# Mutating a nanobody against a Chitinophagaceae sorting-domain protein

The target is a Por secretion system C-terminal sorting domain-containing protein from Chitinophagaceae; the sequence used may represent a single domain.

Target sequence: MHPGNIQLTLLNDGLDLLEVAVSKPGDLILKVLDVQGRIAKTIIEKVELGAQQLYLNMTDLNTGNYVLNAFIGGTFIQAIRFIKP

The binder is a 118-residue nanobody, numbered sequentially rather than by an antibody scheme.

Starting sequence: QVQLQESGGGLVQAGGSLRLSCAASGSSISIFALGWYRQAPGKEREFVAAILRNGGAVYADSVKGRFTISRDNAKNTVYLQMNSLKPEDTAVYYCAVVPLGPRGYKYWGQGTQVTVSS

This is the structural model for those sequences.
């Protein structure tokens, strides 16, 4: 069983919606990687057990392809590929 | 505004099964993450299970492998299938909707009692 699940929805205004469900307490750490594997952005949020929704500000990212890597309490949850328009 | 009504609780012997339902009205559940929580007498409300819009689900360790959360968007209903029930599962079970937005306020149902006898 995975310790969490995430779903990213890209919004037109540069704020993206992240749905998060976690079964483990701790900090949610989101690392956004570019195509060269460099960290373009790190986001840290405190989350509660269960489901919640967060807006992510991606307006500072250049156009391109990225991977969002998510961790809860130090444990990897999921990676999501997305395109910043 | 979304409104939630749980049903399907009752008295069951240990080892038995129940399926809880949470009927939603006022909005489609297809736009929400959904969850089940429970509260035993004298205890804090605790997380049981959650399901995202994409179907991704997570469970509390105490119920993993025994409970399954699901959703039926056509019936605007979320379910909790509870198998291999134990006396420690005795609680009032609540469904909850997490609306869109940062730190969104959860909407709660009225609860349904589940009692598991030994």
């Amino acid at each position: 069983m995975h310790p969490g699940n995430i779903q990213l929805t890209l919004l037109n205004d540069g704020l993206d919606l992240l749905e998060v469900a976690v079964s483990k307490p701790g900090d949610l750490i989101l690392k956004v990687l570019d195509v060269q594997g460099r960290i373009a952005k790190t986001i840290i949020e405190k989350v509660e057990l269960g489901a919640q929704q967060l807006y992510l500000n991606m307006t500072d990212l250049n156009t391109g392809n990225y991977v969002l890597n998510a961790f809860i309490g130090g444990t990897f949850i999921q990676a999501i590929r997305f395109i910043k328009p | 505004q979304v409104q939630l009504q749980e049903s399907g609780g009752g008295l069951v012997q240990a080892g038995g099964s129940l399926r809880l339902s949470c009927a939603a009205s006022g909005s489609s559940i297809s736009i929400f993450a959904l969850g089940w929580y429970r509260q035993a007498p004298g205890k804090e409300r605790e997380f049981v299970a959650a399901i995202l819009r994409n179907g991704g689900a997570v469970y509390a360790d105490s119920v993993k492998g025994r409970f399954t959360i699901s959703r039926d968007n056509a019936k605007n209903t979320v379910y909790l299938q509870m198998n291999s029930l134990k006396p420690e599962d005795t609680a009032v079970y609540y469904c909850a909707v997490v609306p869109l937005g940062p730190r969104g306020y959860k909407y709660w149902g009225q609860g349904t009692q589940v009692t598991v006898s030994s």

The site covers target strands around Gly4–Thr9, Leu17–Val22 and Ala51–Tyr55, along with the Glu48–Gly50 loop. Initially, the binder's CDR2 makes most of the contacts, assisted by framework residues and CDR3. All structures and binding effects here are computed, not measured. Each round mutates the incumbent, the best design so far.

## Round 1: Leu52→Phe

Binder Leu52, in CDR2, packs against target Asn5, Ile6, Glu19 and Ala21. In the prediction, the Leu52→Phe variant looks like a far worse binder than the starting design, which stays the incumbent. No reliable pose emerges. A rigid aromatic ring may fit poorly where the smaller leucine sits.

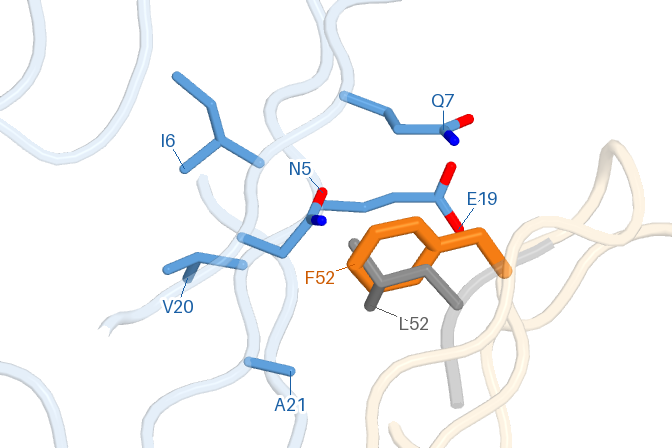
Leu52→Phe near target Asn5, Ile6, Glu19 and Ala21, with the old side chain gray, the new one orange and target residues blue. These views use one predicted model apiece and draw its polar contacts as dashes; some don't hold up in repeat predictions, and the text doesn't count them.

## Round 2: Gly56→Ala + Pro102→Ser + Gly104→Arg

CDR2 Gly56 grazes target Asn5. In CDR3, Pro102 brushes target Tyr55 and Gly104 has no stable contact. Together, these mutations are predicted to strengthen binding, and the variant becomes the incumbent.

Ala56 packs on target Asn5, while Ser102 stays peripheral. Arg104 forms a salt bridge with target Glu48 and hydrogen-bonds to the target backbone at Leu49 and Ala51. Binder Arg103 and Tyr105 also gain polar contacts, although Asn54 releases target Gln7. Arginine's long, positive side chain suits this acidic loop with accessible backbone, but its contribution is not isolated.

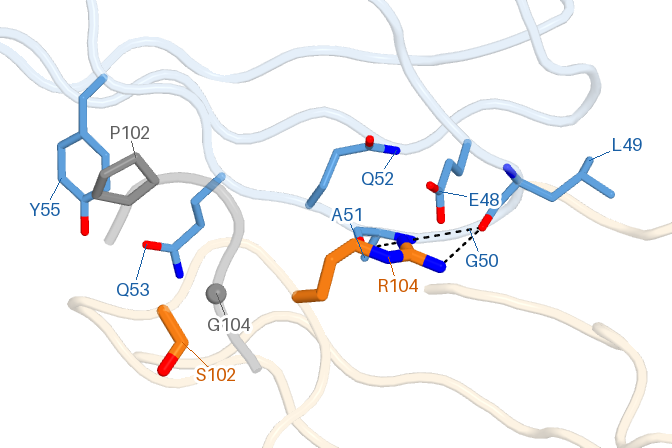
Gly104→Arg + Pro102→Ser near target Glu48, Leu49, Ala51 and Tyr55.

## Round 3: Phe32→Leu + Ala50→Phe + Ser102→Gly

CDR1 Phe32 lightly touches target Glu19, CDR2 Ala50 rests on target Gly50, and Ser102 skims target Gln53 and Tyr55. If the binder takes on these mutations, its engagement is expected to be severely impaired, so the incumbent stays. The variant has no dependable pose. Crowding by Phe50 is plausible, since glycine lets the binder approach closely, but the other mutations may contribute.

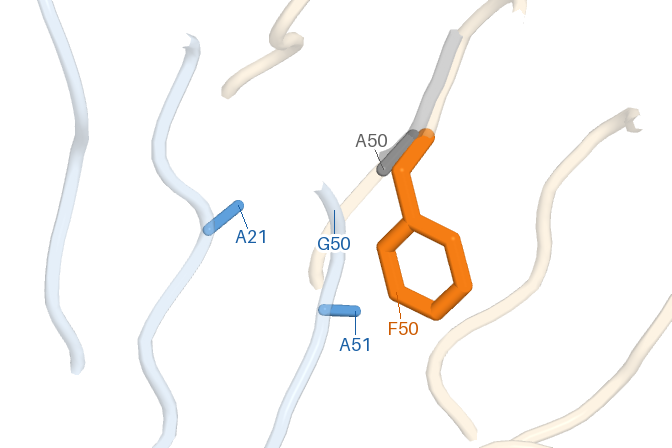
Ala50→Phe laid onto the earlier design's pose, beside target Ala21, Gly50 and Ala51.

## Round 4: Phe32→Ile + Asn54→Asp + Leu100→Met + Tyr105→Phe

Phe32 and CDR2 Asn54 graze target Glu19 and Gln7, respectively. In CDR3, Leu100 packs on target Leu17, and Tyr105 both packs on target Ala51 and hydrogen-bonds to its backbone. Binding-wise, the variant is predicted to be impaired, and it is dropped.

Ile32 packs on target Glu19 and Gln53, Asp54 stays marginal, and Met100 keeps leucine's contact. Phe105 retains the packing but, lacking a hydroxyl, loses the hydrogen bond. That loss, with reduced packing by binder Ala50 and Val98, may outweigh the gains.

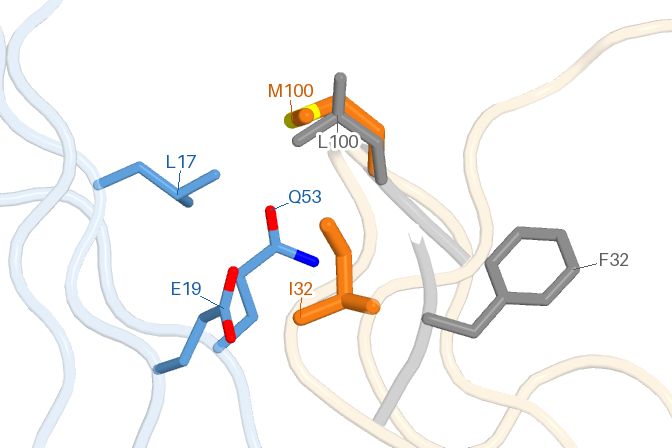
Leu100→Met + Phe32→Ile near target Leu17, Glu19 and Gln53.

## Round 5: Leu34→Ala

Leu34, in CDR1, makes no lasting contact with the target. Against the incumbent, Leu34→Ala is predicted to give a better binder, and it is carried forward.

Ala34 does not touch the target either. However, binder Asn54 regains its packing and backbone hydrogen bond with target Gln7, and binder Ala57 gains a backbone hydrogen bond to target Asn5. The effect appears indirect: a smaller side chain may let CDR2 settle differently.

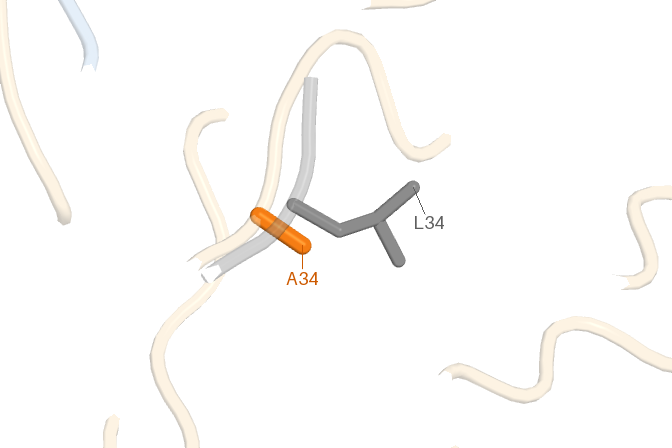
Leu34→Ala, with no target residue close enough to be drawn.

## Round 6: Ala56→Pro + Val58→Ile + Arg104→His + Tyr105→Trp

Ala56 contacts target Asn5, and CDR2 Val58 covers target Gly4, Ala21 and Val22. Arg104 and Tyr105 bond to the target's Glu48–Ala51 stretch. The modelled variant looks like a much worse binder than the incumbent and is discarded.

Pro56 moves to target Gln7, and Ile58 spreads onto target Asn5, Ile6 and Ser23, while binder Leu52 leaves Asn5 and Ile6. His104 and Trp105 still pack, but their predecessors' salt bridge and hydrogen bonds are gone. Added bulk seems a poor substitute for those polar anchors.

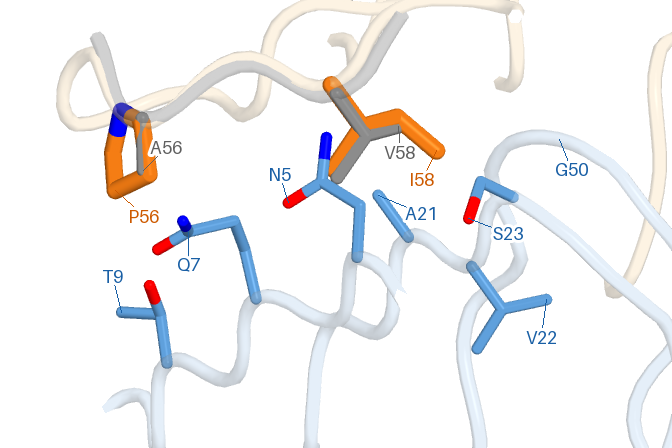
Val58→Ile + Ala56→Pro near target Asn5, Gln7, Ala21 and Val22, with the old binder laid onto the new pose.

## Round 7: Leu52→Glu + Arg103→Leu + Tyr105→Phe

Leu52 lies across target Asn5, Ile6 and Glu19–Ala21. CDR3 Arg103 pairs with target Glu45 and bonds to the target backbone at Lys46 and Gln53, while Tyr105 holds target Ala51. This combination is predicted to weaken binding sharply and is not kept.

The binder docks differently: Glu52 meets target Leu15, Leu103 lies among target Ile43, Glu45, Leu54 and Leu56, and Phe105 meets target Tyr55. Repulsion between Glu52 and target Glu19, plus the lost CDR3 side-chain bonds, could disfavor the original pose.

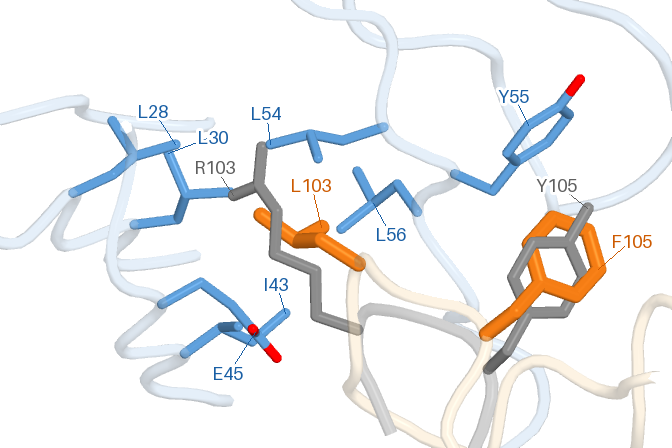
Arg103→Leu + Tyr105→Phe near target Ile43, Glu45, Leu54 and Tyr55, with the old binder laid onto the new pose.

## Round 8: Leu52→Phe + Arg53→Lys + Ala57→Ile

Next to Leu52 and its patch, CDR2 Arg53 hydrogen-bonds to target Thr9 and forms a salt bridge with target Glu19. Ala57's backbone bonds to target Asn5. With these mutations, engagement is expected to be greatly impaired, and the incumbent stands.

Phe52 trades target Asn5 and Ile6 for Gln7, and Ile57 loses contact. Lys53 makes only a backbone hydrogen bond with target Glu19. Positive charge alone may not replace arginine's branched head, although Phe52 was already unfavorable by itself.

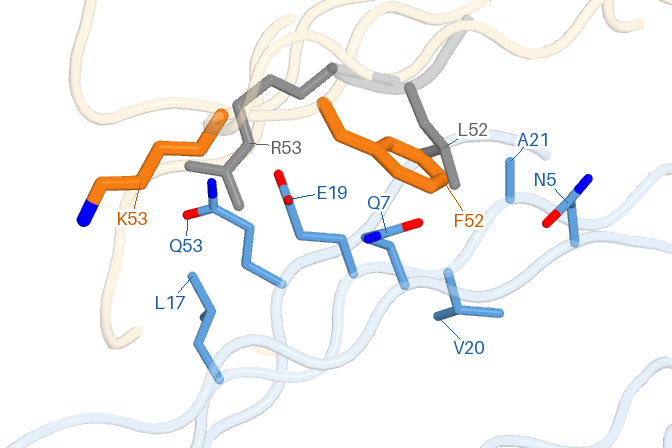
Leu52→Phe + Arg53→Lys near target Asn5, Gln7, Glu19 and Ala21.

## Round 9: Val58→Ser + Val98→Ser + Arg104→Gln

Val58 packs on target Gly4, Ala21 and Val22, CDR3 Val98 on target Ala51 and Gln53, and Arg104 pairs with target Glu48. Predicted binding is heavily impaired, so the variant is set aside.

Ser58 hydrogen-bonds to target Asn5 and Ala21, and Ser98's backbone to target Gln53, but Gln104 loses steady contact. The new bonds apparently cannot repay the loss of nonpolar packing and arginine's network.

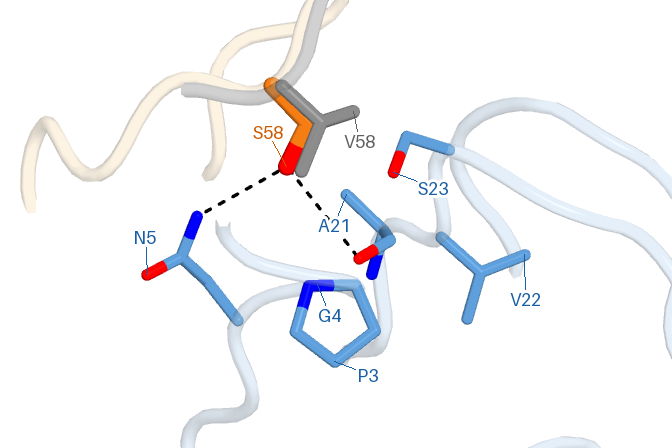
Val58→Ser near target Gly4, Asn5, Ala21 and Val22.

## Round 10: Ser102→Leu

Ser102 only brushes target Gln53. Against the incumbent, Ser102→Leu is predicted to leave a poorer binder, so serine stays.

Leu102 makes a backbone-to-backbone hydrogen bond with target Gln53, and binder Leu100 packs on target Leu17. Elsewhere, binder Arg53, Asn54 and Val98 lose contacts with target Thr9, Gln7 and Gln53, respectively. A local gain in CDR3 seems to cost the binder its fit elsewhere.

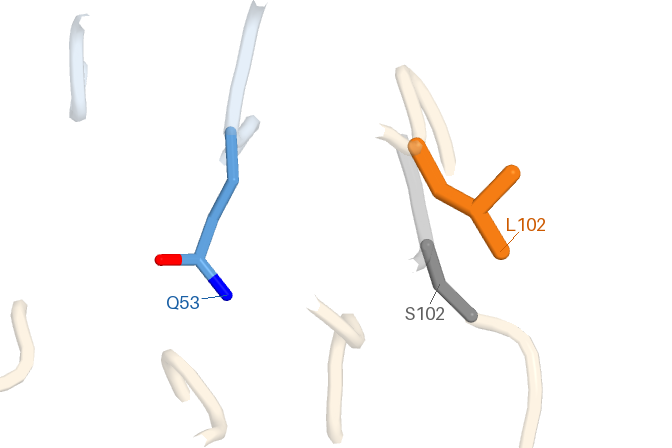
Ser102→Leu beside target Gln53.

## Round 11: Ala50→Pro + Leu100→Met + Gly101→Asp

Ala50 sits on target Gly50. Leu100 grazes target Leu17 and Gln53, and CDR3 Gly101 grazes target Gln53 and Tyr55. The computed variant looks like a far worse binder, leaving the incumbent in place.

Pro50 adds packing on target Ala21 and Ala51, and Met100 engages target Leu17 and Tyr55. Asp101 loses contact, and binder Leu52 releases target Val20. These contacts hardly explain so large a drop; proline or the loss of glycine may strain the backbone.

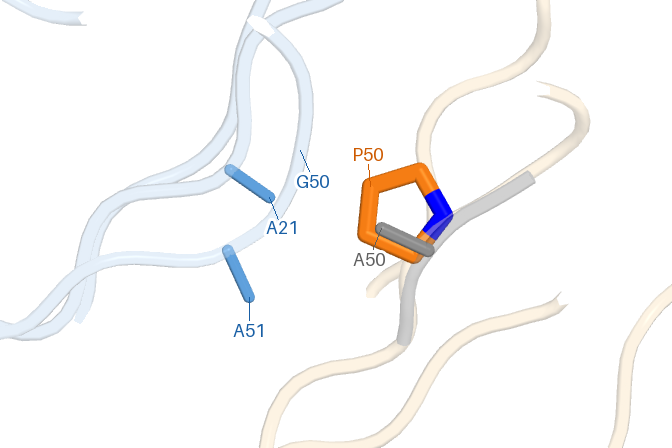
Ala50→Pro near target Ala21, Gly50 and Ala51.

## Round 12: Phe32→Trp + Ala33→Tyr + Ser102→Val

In this incumbent, Phe32 packs on target Leu17, Glu19 and Gln53. CDR1 Ala33 lightly touches target Ala51, as Ser102 does target Gln53. These mutations are predicted to weaken binding greatly and are dropped.

Tyr33 hydrogen-bonds to target Glu19 and packs on target Gln53, to which Val102's backbone also bonds. Trp32 loses steady contact, and binder Ala57 releases target Asn5. Adjacent large rings may be competing for the same space.

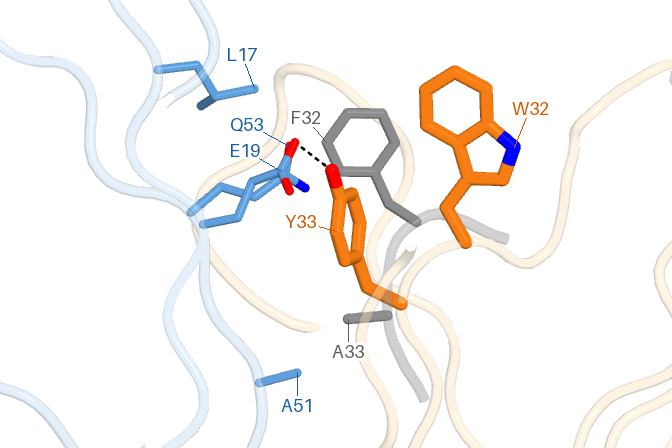
Ala33→Tyr + Phe32→Trp near target Leu17, Glu19, Ala51 and Gln53.

## Round 13: Ser28→Thr + Ser30→Arg + Phe32→Tyr + Ala33→Ser

Within CDR1, Ser28 and Ser30 make no stable target contact, Phe32 covers target Leu17, Glu19 and Gln53, and Ala33 skims target Ala51. If the binder takes on this set, its engagement is expected to be enhanced. The variant becomes the incumbent.

Thr28 and Arg30 remain off the interface, Tyr32 packs on target Leu17 and Glu19, and Ser33 stays marginal. Binder Gly101 gains a backbone hydrogen bond to target Gln53. Modest size changes at positions 32 and 33 may preserve the fit, but the contacts do not single out a cause.

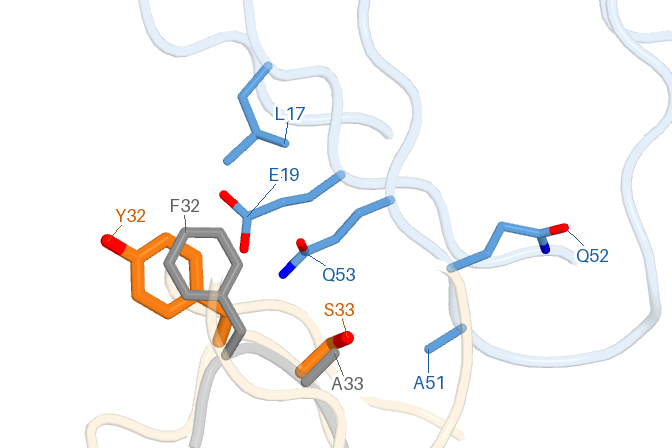
Phe32→Tyr + Ala33→Ser near target Leu17, Glu19, Ala51 and Gln53.

## Round 14: Arg53→Val + Pro99→Thr + Arg103→Gly + Tyr105→Ser

Arg53 holds target Thr9 and Glu19. CDR3 Pro99 and Arg103 make backbone bonds to target Gln53, Arg103 also contacts target Lys46 and Leu54, and Tyr105 holds target Ala51. Binding-wise, the variant is predicted to be severely impaired, and it is not retained.

The pose shifts. Val53, Thr99 and Gly103 merely graze the target, and Ser105 loses contact. Stripping anchors from both CDR2 and CDR3 probably leaves too little to fix the orientation.

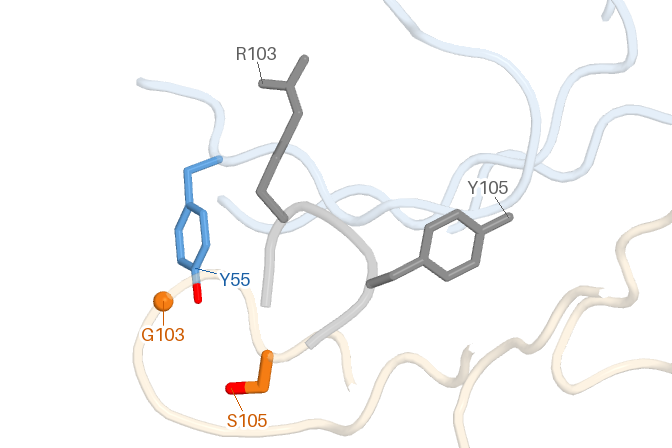
Arg103→Gly + Tyr105→Ser near target Tyr55, with the old binder laid onto the new pose.

## Round 15: Ala50→Lys

Binder Ala50 lies against target Gly50. Relative to the incumbent, Ala50→Lys is predicted to make a much poorer binder, so alanine stays. No convincing pose is found. This close contact probably cannot accommodate a long, charged side chain, consistent with the phenylalanine and proline variants, which also add bulk here.

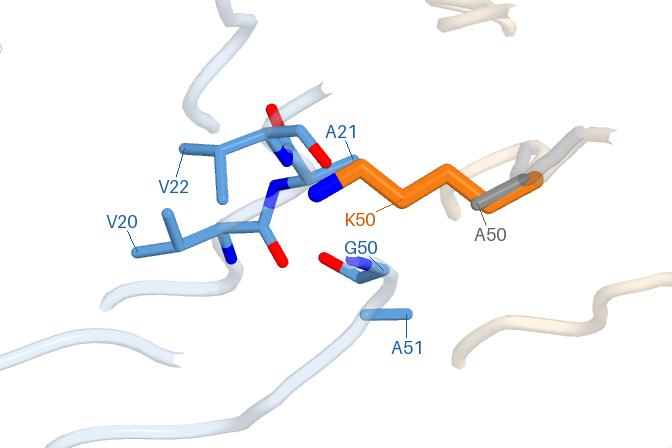
Ala50→Lys laid onto the earlier design's pose, near target Ala21, Gly50 and Ala51.

## Round 16: Arg53→Tyr + Val58→Leu + Gly101→Asn

Arg53 links target Thr9 and Glu19, Val58 covers target Gly4, Ala21 and Val22, and Gly101's backbone bonds to target Gln53. The modelled variant looks like a worse binder than the incumbent and is discarded.

Tyr53 makes only a backbone bond with target Glu19, and Leu58 exchanges target Gly4 for Ser23. Asn101 adds a backbone bond to target Tyr55, probably too little to offset the missing salt bridge and reduced packing by binder Tyr32, Ala50 and Leu52.

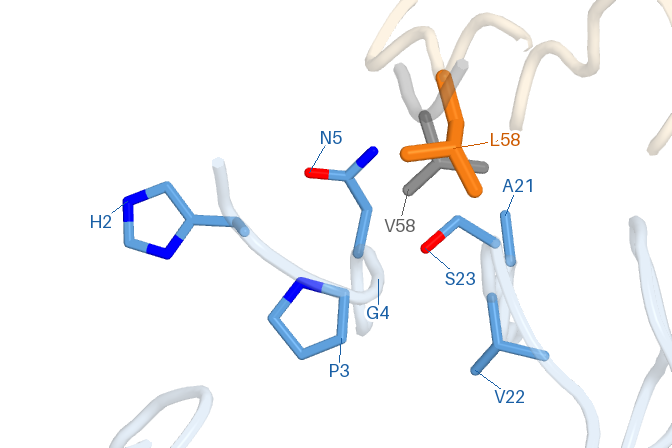
Val58→Leu near target Gly4, Ala21, Val22 and Ser23.

## Round 17: Ala56→Asp

Ala56 packs against target Asn5. Ala56→Asp is predicted to leave binding about as it is, and the incumbent is retained. Asp56 keeps the same contact without a new polar bond, suggesting that its charge is tolerated but unused.

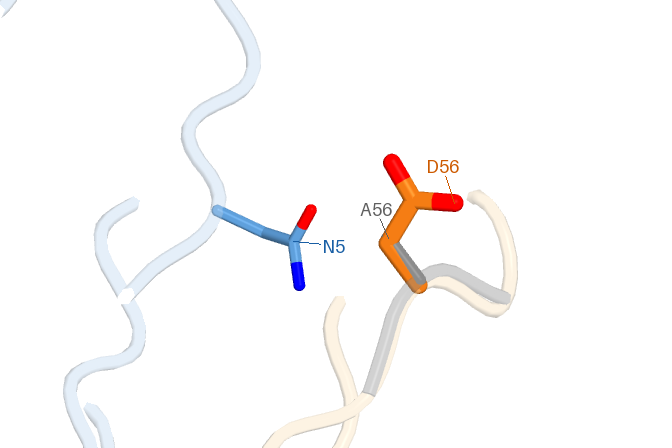
Ala56→Asp beside target Asn5.

## The best design and what the target wants

The best design is the round 13 variant, which also carries the mutations from rounds 2 and 5. It has a confidently modelled interface and is predicted to bind far better than the starting design.

Final sequence: QVQLQESGGGLVQAGGSLRLSCAASGSTIRIYSAGWYRQAPGKEREFVAAILRNGAAVYADSVKGRFTISRDNAKNTVYLQMNSLKPEDTAVYYCAVVPLGSRRYKYWGQGTQVTVSS

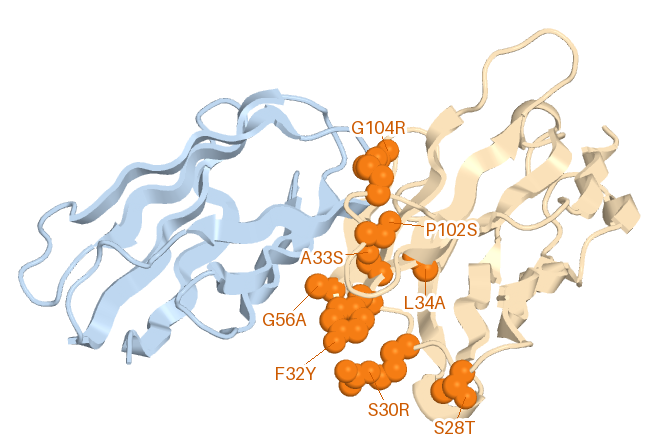
The final complex, with the target pale blue, the binder pale orange and side chains that differ from the start shown as orange spheres.

In CDR2, the predictions favor compact nonpolar side chains: Ala50 against target Gly50, Leu52 across target Asn5, Ile6 and Glu19–Ala21, and Val58 over target Gly4, Ala21 and Val22. Arg53 supplies charge and hydrogen bonding for target Glu19 and Thr9, while the backbones of Asn54 and Ala57 hold target Gln7 and Asn5. Position 56 accepts alanine or aspartate.

In CDR3, they favor Arg104 for target Glu48 and the adjoining backbone, Tyr105 with its hydroxyl for target Ala51, and Arg103 for target Lys46 and Leu54. Binder Val98 packs on target Ala51 and Gln53, and the backbones of Pro99, Gly101 and Arg103 bond to that glutamine. Binder Tyr32 covers target Leu17 and Glu19, framework Tyr37 and Phe47 meet the target's Leu49–Gly50 loop, and alanine is preferred to leucine at binder position 34, away from the interface.

Single mutations argue against lysine at binder position 50, phenylalanine at 52 and leucine at 102. Combined mutations argue, less directly, against replacing the interface arginines or Tyr105 and against crowding positions 32 and 33. New local contacts are rarely favored when they come at the expense of the existing fit.